# Mutating a minibinder against a DUF4325 domain-containing protein

The target is a DUF4325 domain-containing protein from Pseudomonadota.

Target sequence: MAVQKVLNIAKDFSRYPAGRVVTDGPYSGQGFREEFLVPAMEAGEKFTIDLDGTRGYGSSFLEEAFGGLVREGYSSEKILSLLTFQTNDESLIIEIREYIKDA

Starting binder: MTLEELLEPMREYREQIQETLRRMAEHAHHHHHHHHHDDDELEELIQMLFFYINMLRDAYDLRRRDFLQQ

In silico complex, binder last:
Amino acid sequence: MAVQKVLNIAKDFSRYPAGRVVTDGPYSGQGFREEFLVPAMEAGEKFTIDLDGTRGYGSSFLEEAFGGLVREGYSSEKILSLLTFQTNDESLIIEIREYIKDA
Amino acid sequence: MTLEELLEPMREYREQIQETLRRMAEHAHHHHHHHHHDDDELEELIQMLFFYINMLRDAYDLRRRDFLQQ
Repeated sequence: MAVQKVLNIAKDFSRYPAGRVVTDGPYSGQGFREEFLVPAMEAGEKFTIDLDGTRGYGSSFLEEAFGGLVREGYSSEKILSLLTFQTNDESLIIEIREYIKDA
Repeated sequence: MTLEELLEPMREYREQIQETLRRMAEHAHHHHHHHHHDDDELEELIQMLFFYINMLRDAYDLRRRDFLQQ
């Protein structure tokens, strides 16, 4: 595939993503999952998730966003076949993949 | 993970919460004459406040889990 969509969290969602569920604030892991990740899974299109440019990520945000996809019923294999991660902090990729695998 | 390794991020997040609140208080001393830029800054400060509060909560949750794994 010559074209792959890029989702930059800092630009397309928030520079300050935080919290697990929508009652934790407007830019929670649940909010990100519902607005961006579920539609991507349903479309079956490959996306690169660019993680750079935010103030950082909490474990609850990442677990709810990505582990929550497994709880929605998408297999870990399908999620990882569609999502690729780009960041200067490779430990984030490891953490996210663990949430997807262990959820 | 040691208890000290858990607690150090809590101190940093508490300090960031205090600094963010200080900046919000300074913003509140602006007169009711608002520019569009001032509104954007307040919005960013609110997002930063939520961010650090949730980071603090995540650090607390991790400490509790680590203790339970003894």

All structures and outcomes described here were predicted by computation, and none was measured.

## 1. Phe50Tyr and Tyr52Phe

In the binder's second helix, Phe50 lay against target Gly25, while Tyr52 hydrogen-bonded to target Arg55. Exchanging the two ring types gave a design that outperformed the start in silico, and it became the incumbent, the design to beat.

Tyr50 spread across the target's Asp24, Gly25 and Pro26, and Phe52 rested against Arg55 without the hydrogen bond. Aromatic rings suit both the exposed backbone of a glycine-proline loop and the flat face of an arginine, but neither mutation could be credited alone.

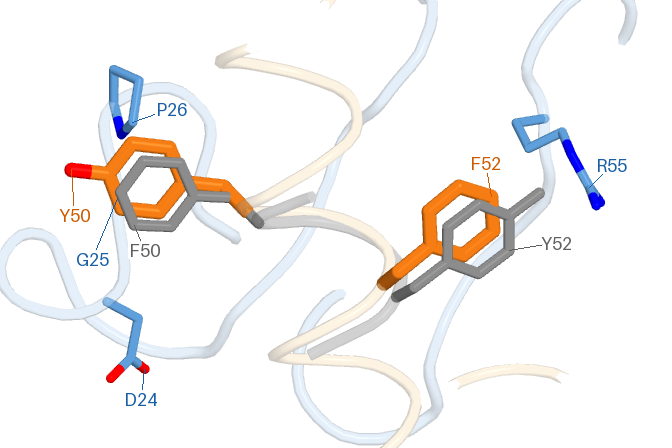
Phe50Tyr and Tyr52Phe with target Asp24, Gly25, Pro26 and Arg55; old side chains are gray, new ones orange and target residues blue. These views use one predicted model apiece and draw its polar contacts as dashes; the text goes by what most predictions agree on, which may be fewer bonds.

## 2. Tyr50Phe and Arg57Lys

Tyr50 covered target residues 24 to 26, and Arg57, two helical turns along, formed a salt bridge with target Asp24. This design scored far below the incumbent.

Phe50 kept the tyrosine's contacts, but Lys57 found no stable partner, and Phe52 came away from target Arg55. The lysine was the likelier cause, being shorter than arginine and unable to grip both oxygens of a carboxylate in the same way.

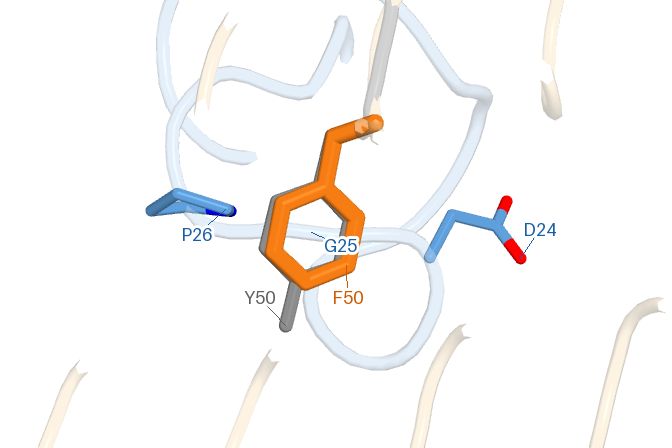
Tyr50Phe beside target Asp24, Gly25 and Pro26.

## 3. Pro9Leu and His37Glu

Neither Pro9, in the first helix, nor His37, in the second, had a lasting contact with the target. The design scored above the incumbent and replaced it, carrying both mutations forward.

Leu9 and Glu37 also stayed off the target, so contacts did not explain the gain. Proline lacks the backbone NH that a helix uses for hydrogen bonding, and replacing it may have steadied the fold.

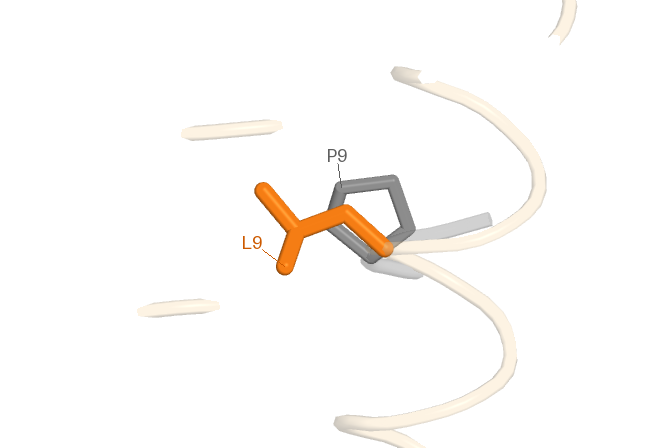
Pro9Leu, with no target residue near enough to draw.

## 4. His29Arg and Arg57Lys

His29 sat in the first helix, clear of the target, while Arg57 paired with target Asp24. In silico, the design underperformed the incumbent by a wide margin.

Arg29 made no steady contact. Lys57 did bridge to Asp24 this time, and binder Glu12 gained a salt bridge with target Arg55, but Phe52 left Arg55 and Asp58 no longer nestled against target Ser60. Keeping the charge pair was not enough, perhaps because lysine held the helix in a different position.

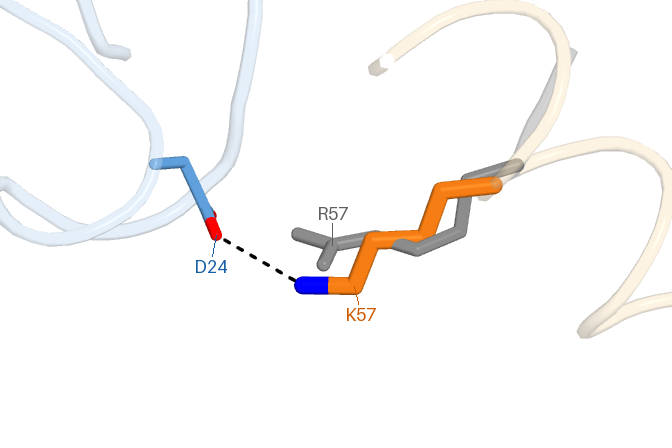
Arg57Lys with target Asp24.

## 5. Glu44Ala and Asp58Tyr

These residues lay at opposite ends of the binding face. Glu44 formed a salt bridge with target Arg15 and both touched and hydrogen-bonded to Tyr16. Asp58 hydrogen-bonded to the backbone of target Ser59 and Ser60 and to the Ser60 side chain. The design fell far below the incumbent.

No reliable binding mode emerged. Alanine cannot supply Glu44's polar bonds, and tyrosine is a bulky, neutral substitute for a carboxylate tucked against backbone, so either could have been responsible.

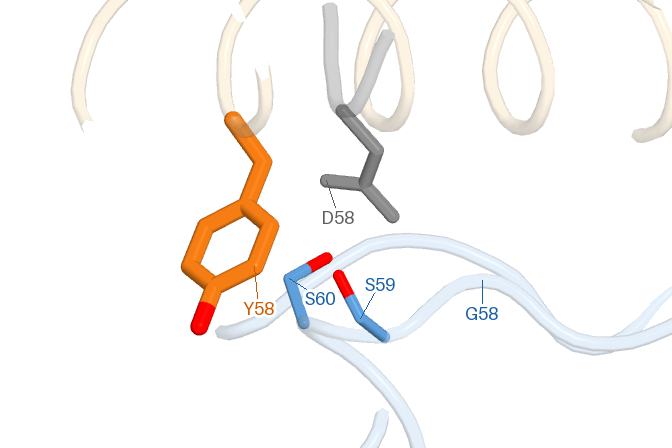
Asp58Tyr laid onto the earlier design's pose, with target Gly58, Ser59 and Ser60.

## 6. Asp40Glu and Tyr50Phe

Asp40, in the second helix, did not engage the target, whereas Tyr50 lay over Asp24, Gly25 and Pro26. The design scored about level with the incumbent, which was retained.

Glu40 remained free, and Phe50 covered the same patch as tyrosine. The ring therefore seemed to matter more than its hydroxyl, which pointed further toward Lys57 as the problem in design 2.

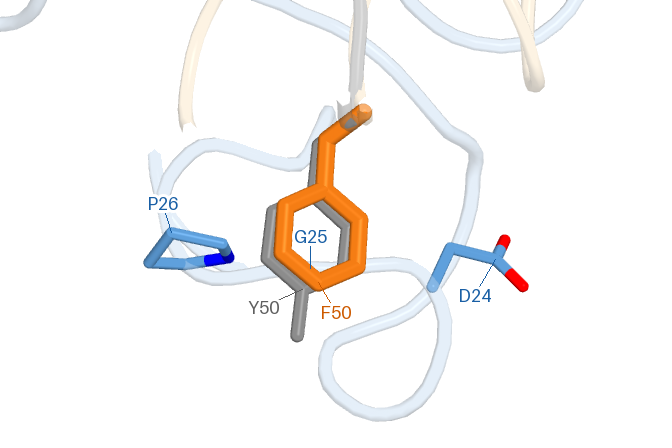
Tyr50Phe over target Asp24, Gly25 and Pro26.

## 7. Gln18Gly and Leu21Lys

Gln18 and Leu21 belonged to the first helix, and neither held onto the target. The design underperformed heavily in silico.

The new residues made no stable target contacts either, yet Asp58 lost its close fit against target Ser60. The damage was probably indirect: glycine favors helix poorly, and lysine puts a charge where leucine may have helped hold the helices together.

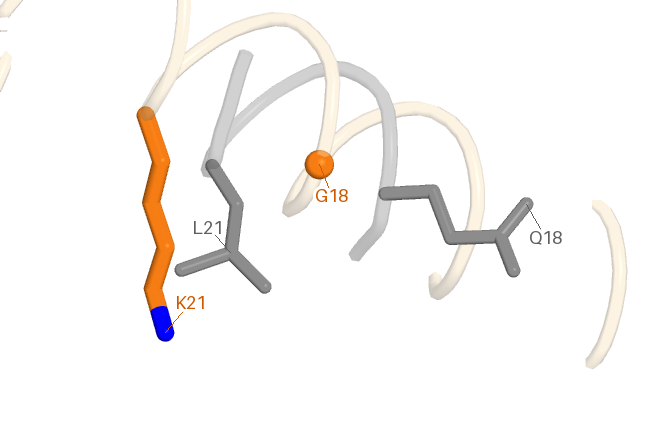
Gln18Gly and Leu21Lys, with the old binder laid onto the new pose and no target residue near enough to draw.

## 8. Tyr50Leu and Asp58His

Tyr50 rested on the target's Asp24 to Pro26 stretch, and Asp58 bonded to Ser59 and Ser60. The resulting design scored far below the incumbent.

The binder could not be placed with confidence. Leucine lacks a flat ring, and histidine lacks the negative charge that suits backbone NH groups near the start of a helix, where these serines sit.

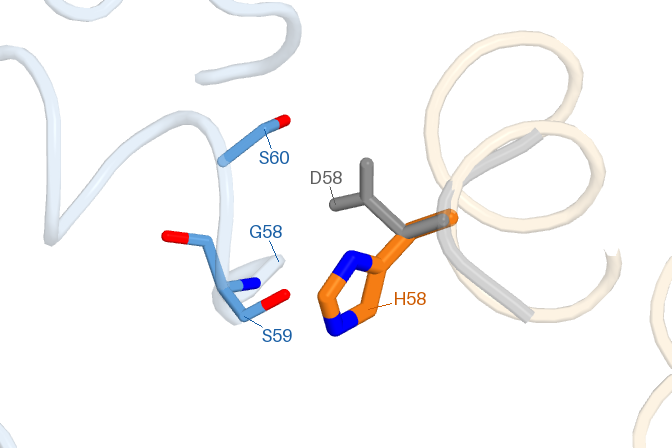
Asp58His laid onto the earlier design's pose, with target Gly58, Ser59 and Ser60.

## 9. Tyr50Glu and Asp58Trp

The same ring over target Gly25 and carboxylate at target Ser59 and Ser60 were replaced again. A large drop from the incumbent followed in silico.

The prediction settled on no trustworthy pose. Glutamate would bring negative charge near target Asp24, and tryptophan would probably crowd the serines, though their effects could not be separated.

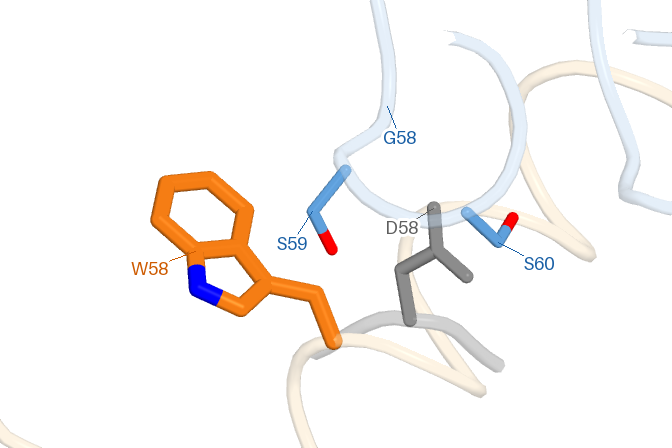
Asp58Trp laid onto the earlier design's pose, with target Gly58, Ser59 and Ser60.

## 10. Phe52Tyr and Arg57Gln

Phe52 leaned on target Arg55, and Arg57 was salt-bridged to target Asp24. This design scored below the incumbent, though less severely than those containing Lys57.

Tyr52 recovered the original hydrogen bond to Arg55, while neutral Gln57 had no steady partner. Losing the salt bridge plausibly hurt, but so might reversing a mutation from design 1. Since glutamine accompanied a smaller loss than lysine, charge alone seemed insufficient to explain position 57.

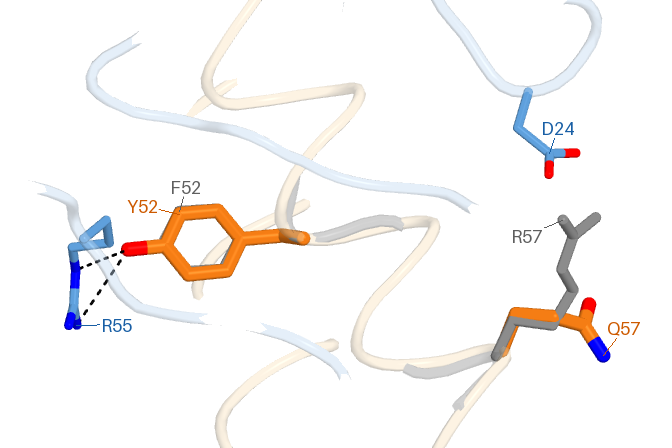
Phe52Tyr and Arg57Gln with target Asp24 and Arg55.

## 11. Tyr50Phe and Arg57Lys

The mutations of design 2 were applied to the incumbent, which now carried Leu9 and Glu37. Both Tyr50 and Arg57 touched target Asp24, with the ring also covering Gly25 and Pro26. The design underperformed badly in silico.

Lys57 kept the salt bridge, while Phe50 reached only Gly25 and Pro26. Given that Phe50 was tolerated in design 6, the likely missing ingredient was arginine's length and planar, hydrogen-bonding head.

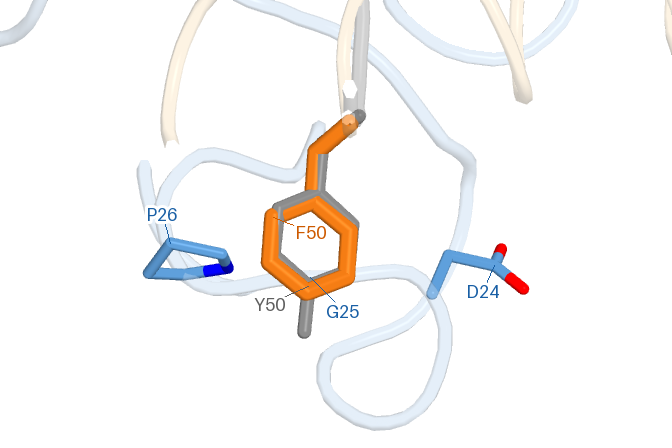
Tyr50Phe with target Asp24, Gly25 and Pro26.

## 12. Met55Leu and Asp58Asn

Binder Met55 lay against target Tyr57 and Gly58, next to where Asp58 bonded to the serines. The design came out far below the incumbent.

It yielded no convincing complex. Asparagine preserves aspartate's size but trades a charged oxygen for a hydrogen-bond donor, a poor match for backbone NH groups. Branched leucine may also have fitted less well than flexible methionine.

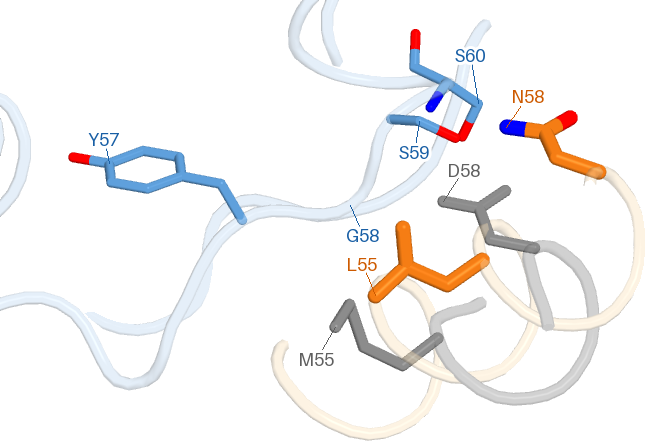
Asp58Asn and Met55Leu laid onto the earlier design's pose, with target Tyr57, Gly58, Ser59 and Ser60.

## 13. Glu44His and Phe51Leu

Glu44 engaged target Arg15 and Tyr16, while Phe51 sat centrally among target Tyr16, Ala18, Arg55 and Gly56. The pair of mutations scored far below the incumbent.

The binder adopted a different pose, with His44 against target Asp24. Leu51 still touched Tyr16, Ala18 and Arg55 but missed Gly56. Losing the acidic anchor and shrinking the central side chain may together have let the helix move.

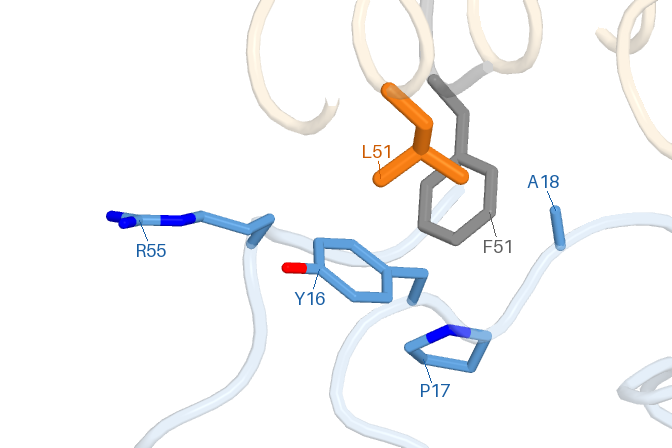
Phe51Leu with target Tyr16, Pro17, Ala18 and Arg55, the old binder laid onto the new pose.

## 14. Tyr50Phe and Phe51Ala

Tyr50 covered target residues 24 to 26, and its neighbor Phe51 filled the space between target Tyr16, Ala18, Arg55 and Gly56. In silico, the design greatly underperformed the incumbent.

Its placement on the target was uncertain. Because Phe50 had been tolerated in design 6, suspicion fell on Ala51, whose methyl group would leave most of that space empty.

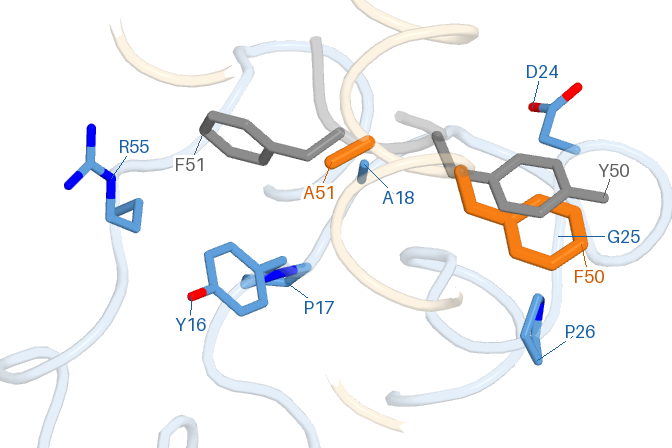
Tyr50Phe and Phe51Ala with target Tyr16, Pro17, Ala18, Asp24, Gly25, Pro26 and Arg55.

## 15. Met48His and Arg57Lys

Met48 lay against the ring of target Tyr16, and Arg57 paired with target Asp24. The design scored far below the incumbent.

His48 and Lys57 both kept those partners, so the contacts offered no explanation. Every design with Lys57 had fallen steeply, which implicated the lysine and left the more polar His48 hard to judge.

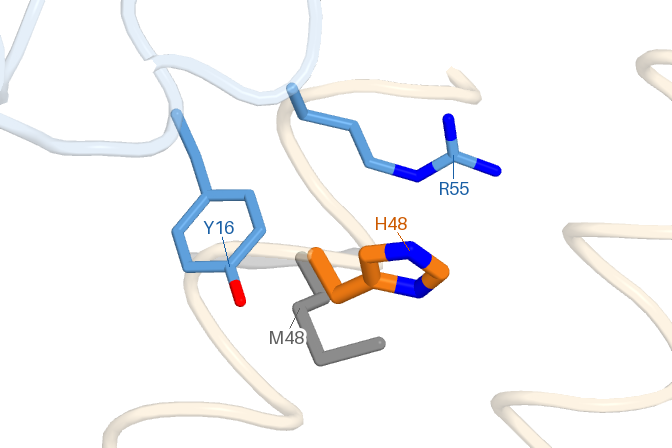
Met48His with target Tyr16 and Arg55.

## 16. Leu42Met and Ile46Thr

Leu42 and Ile46 sat a turn apart in the second helix, neither in sustained contact with the target. This design outperformed the incumbent in silico and took its place.

Met42 and Thr46 stayed off the target too. They may have adjusted how the binder's helices fit together, but the contacts gave no direct reason.

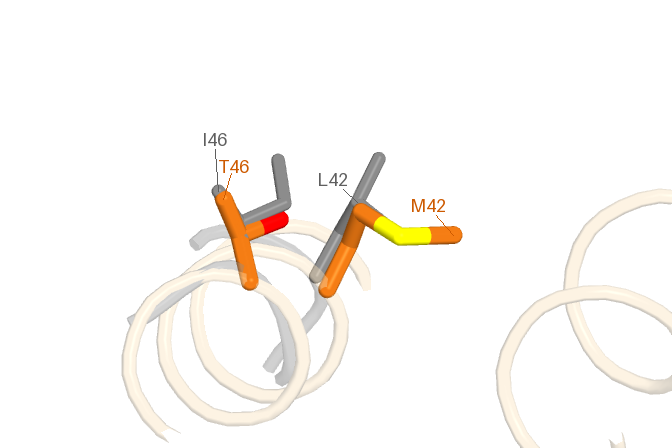
Leu42Met and Ile46Thr, with no target residue near enough to draw.

## The final design and the target's preferences

Design 16 was the best overall, scoring far above the start with a confidently predicted interface. It carried Pro9Leu, His37Glu, Leu42Met, Ile46Thr, Phe50Tyr and Tyr52Phe.

Final binder: MTLEELLELMREYREQIQETLRRMAEHAHHHHHHHHEDDDEMEELTQMLYFFINMLRDAYDLRRRDFLQQ

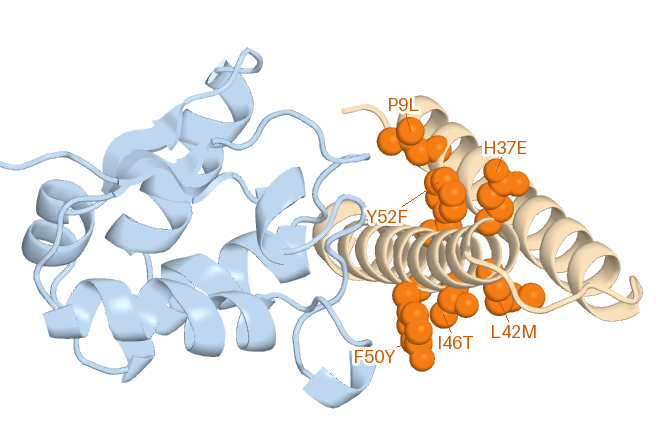
The final complex, with the target pale blue, the binder pale orange and side chains that differ from the start as orange spheres.

The predictions favor a helix with polar anchors flanking a hydrophobic middle. At one end, binder Glu44 engages target Arg15 and Tyr16, while Gln47 hydrogen-bonds to Ser14 and touches Tyr16 and Tyr27. At the other, Arg57 pairs with target Asp24, and Asp58 bonds to Ser59 and Ser60.

Between them, the models favor Phe51 in the central hollow, tyrosine or phenylalanine at 50 over target Gly25 and Pro26, and Phe52 against target Arg55. Met48 covers target Tyr16, and Met55 meets Tyr57 and Gly58. Asn54 touches target Ala18 and Gly19 and, in the final model, hydrogen-bonds to the Asp24 backbone.

Although mutations always came in pairs, the predictions consistently disfavor lysine at 57, smaller side chains at 51 and replacing the carboxylate at 44 or 58. Away from the interface, they leave room for improvement, but argue against combining glycine at 18 with lysine at 21 in the supporting helix.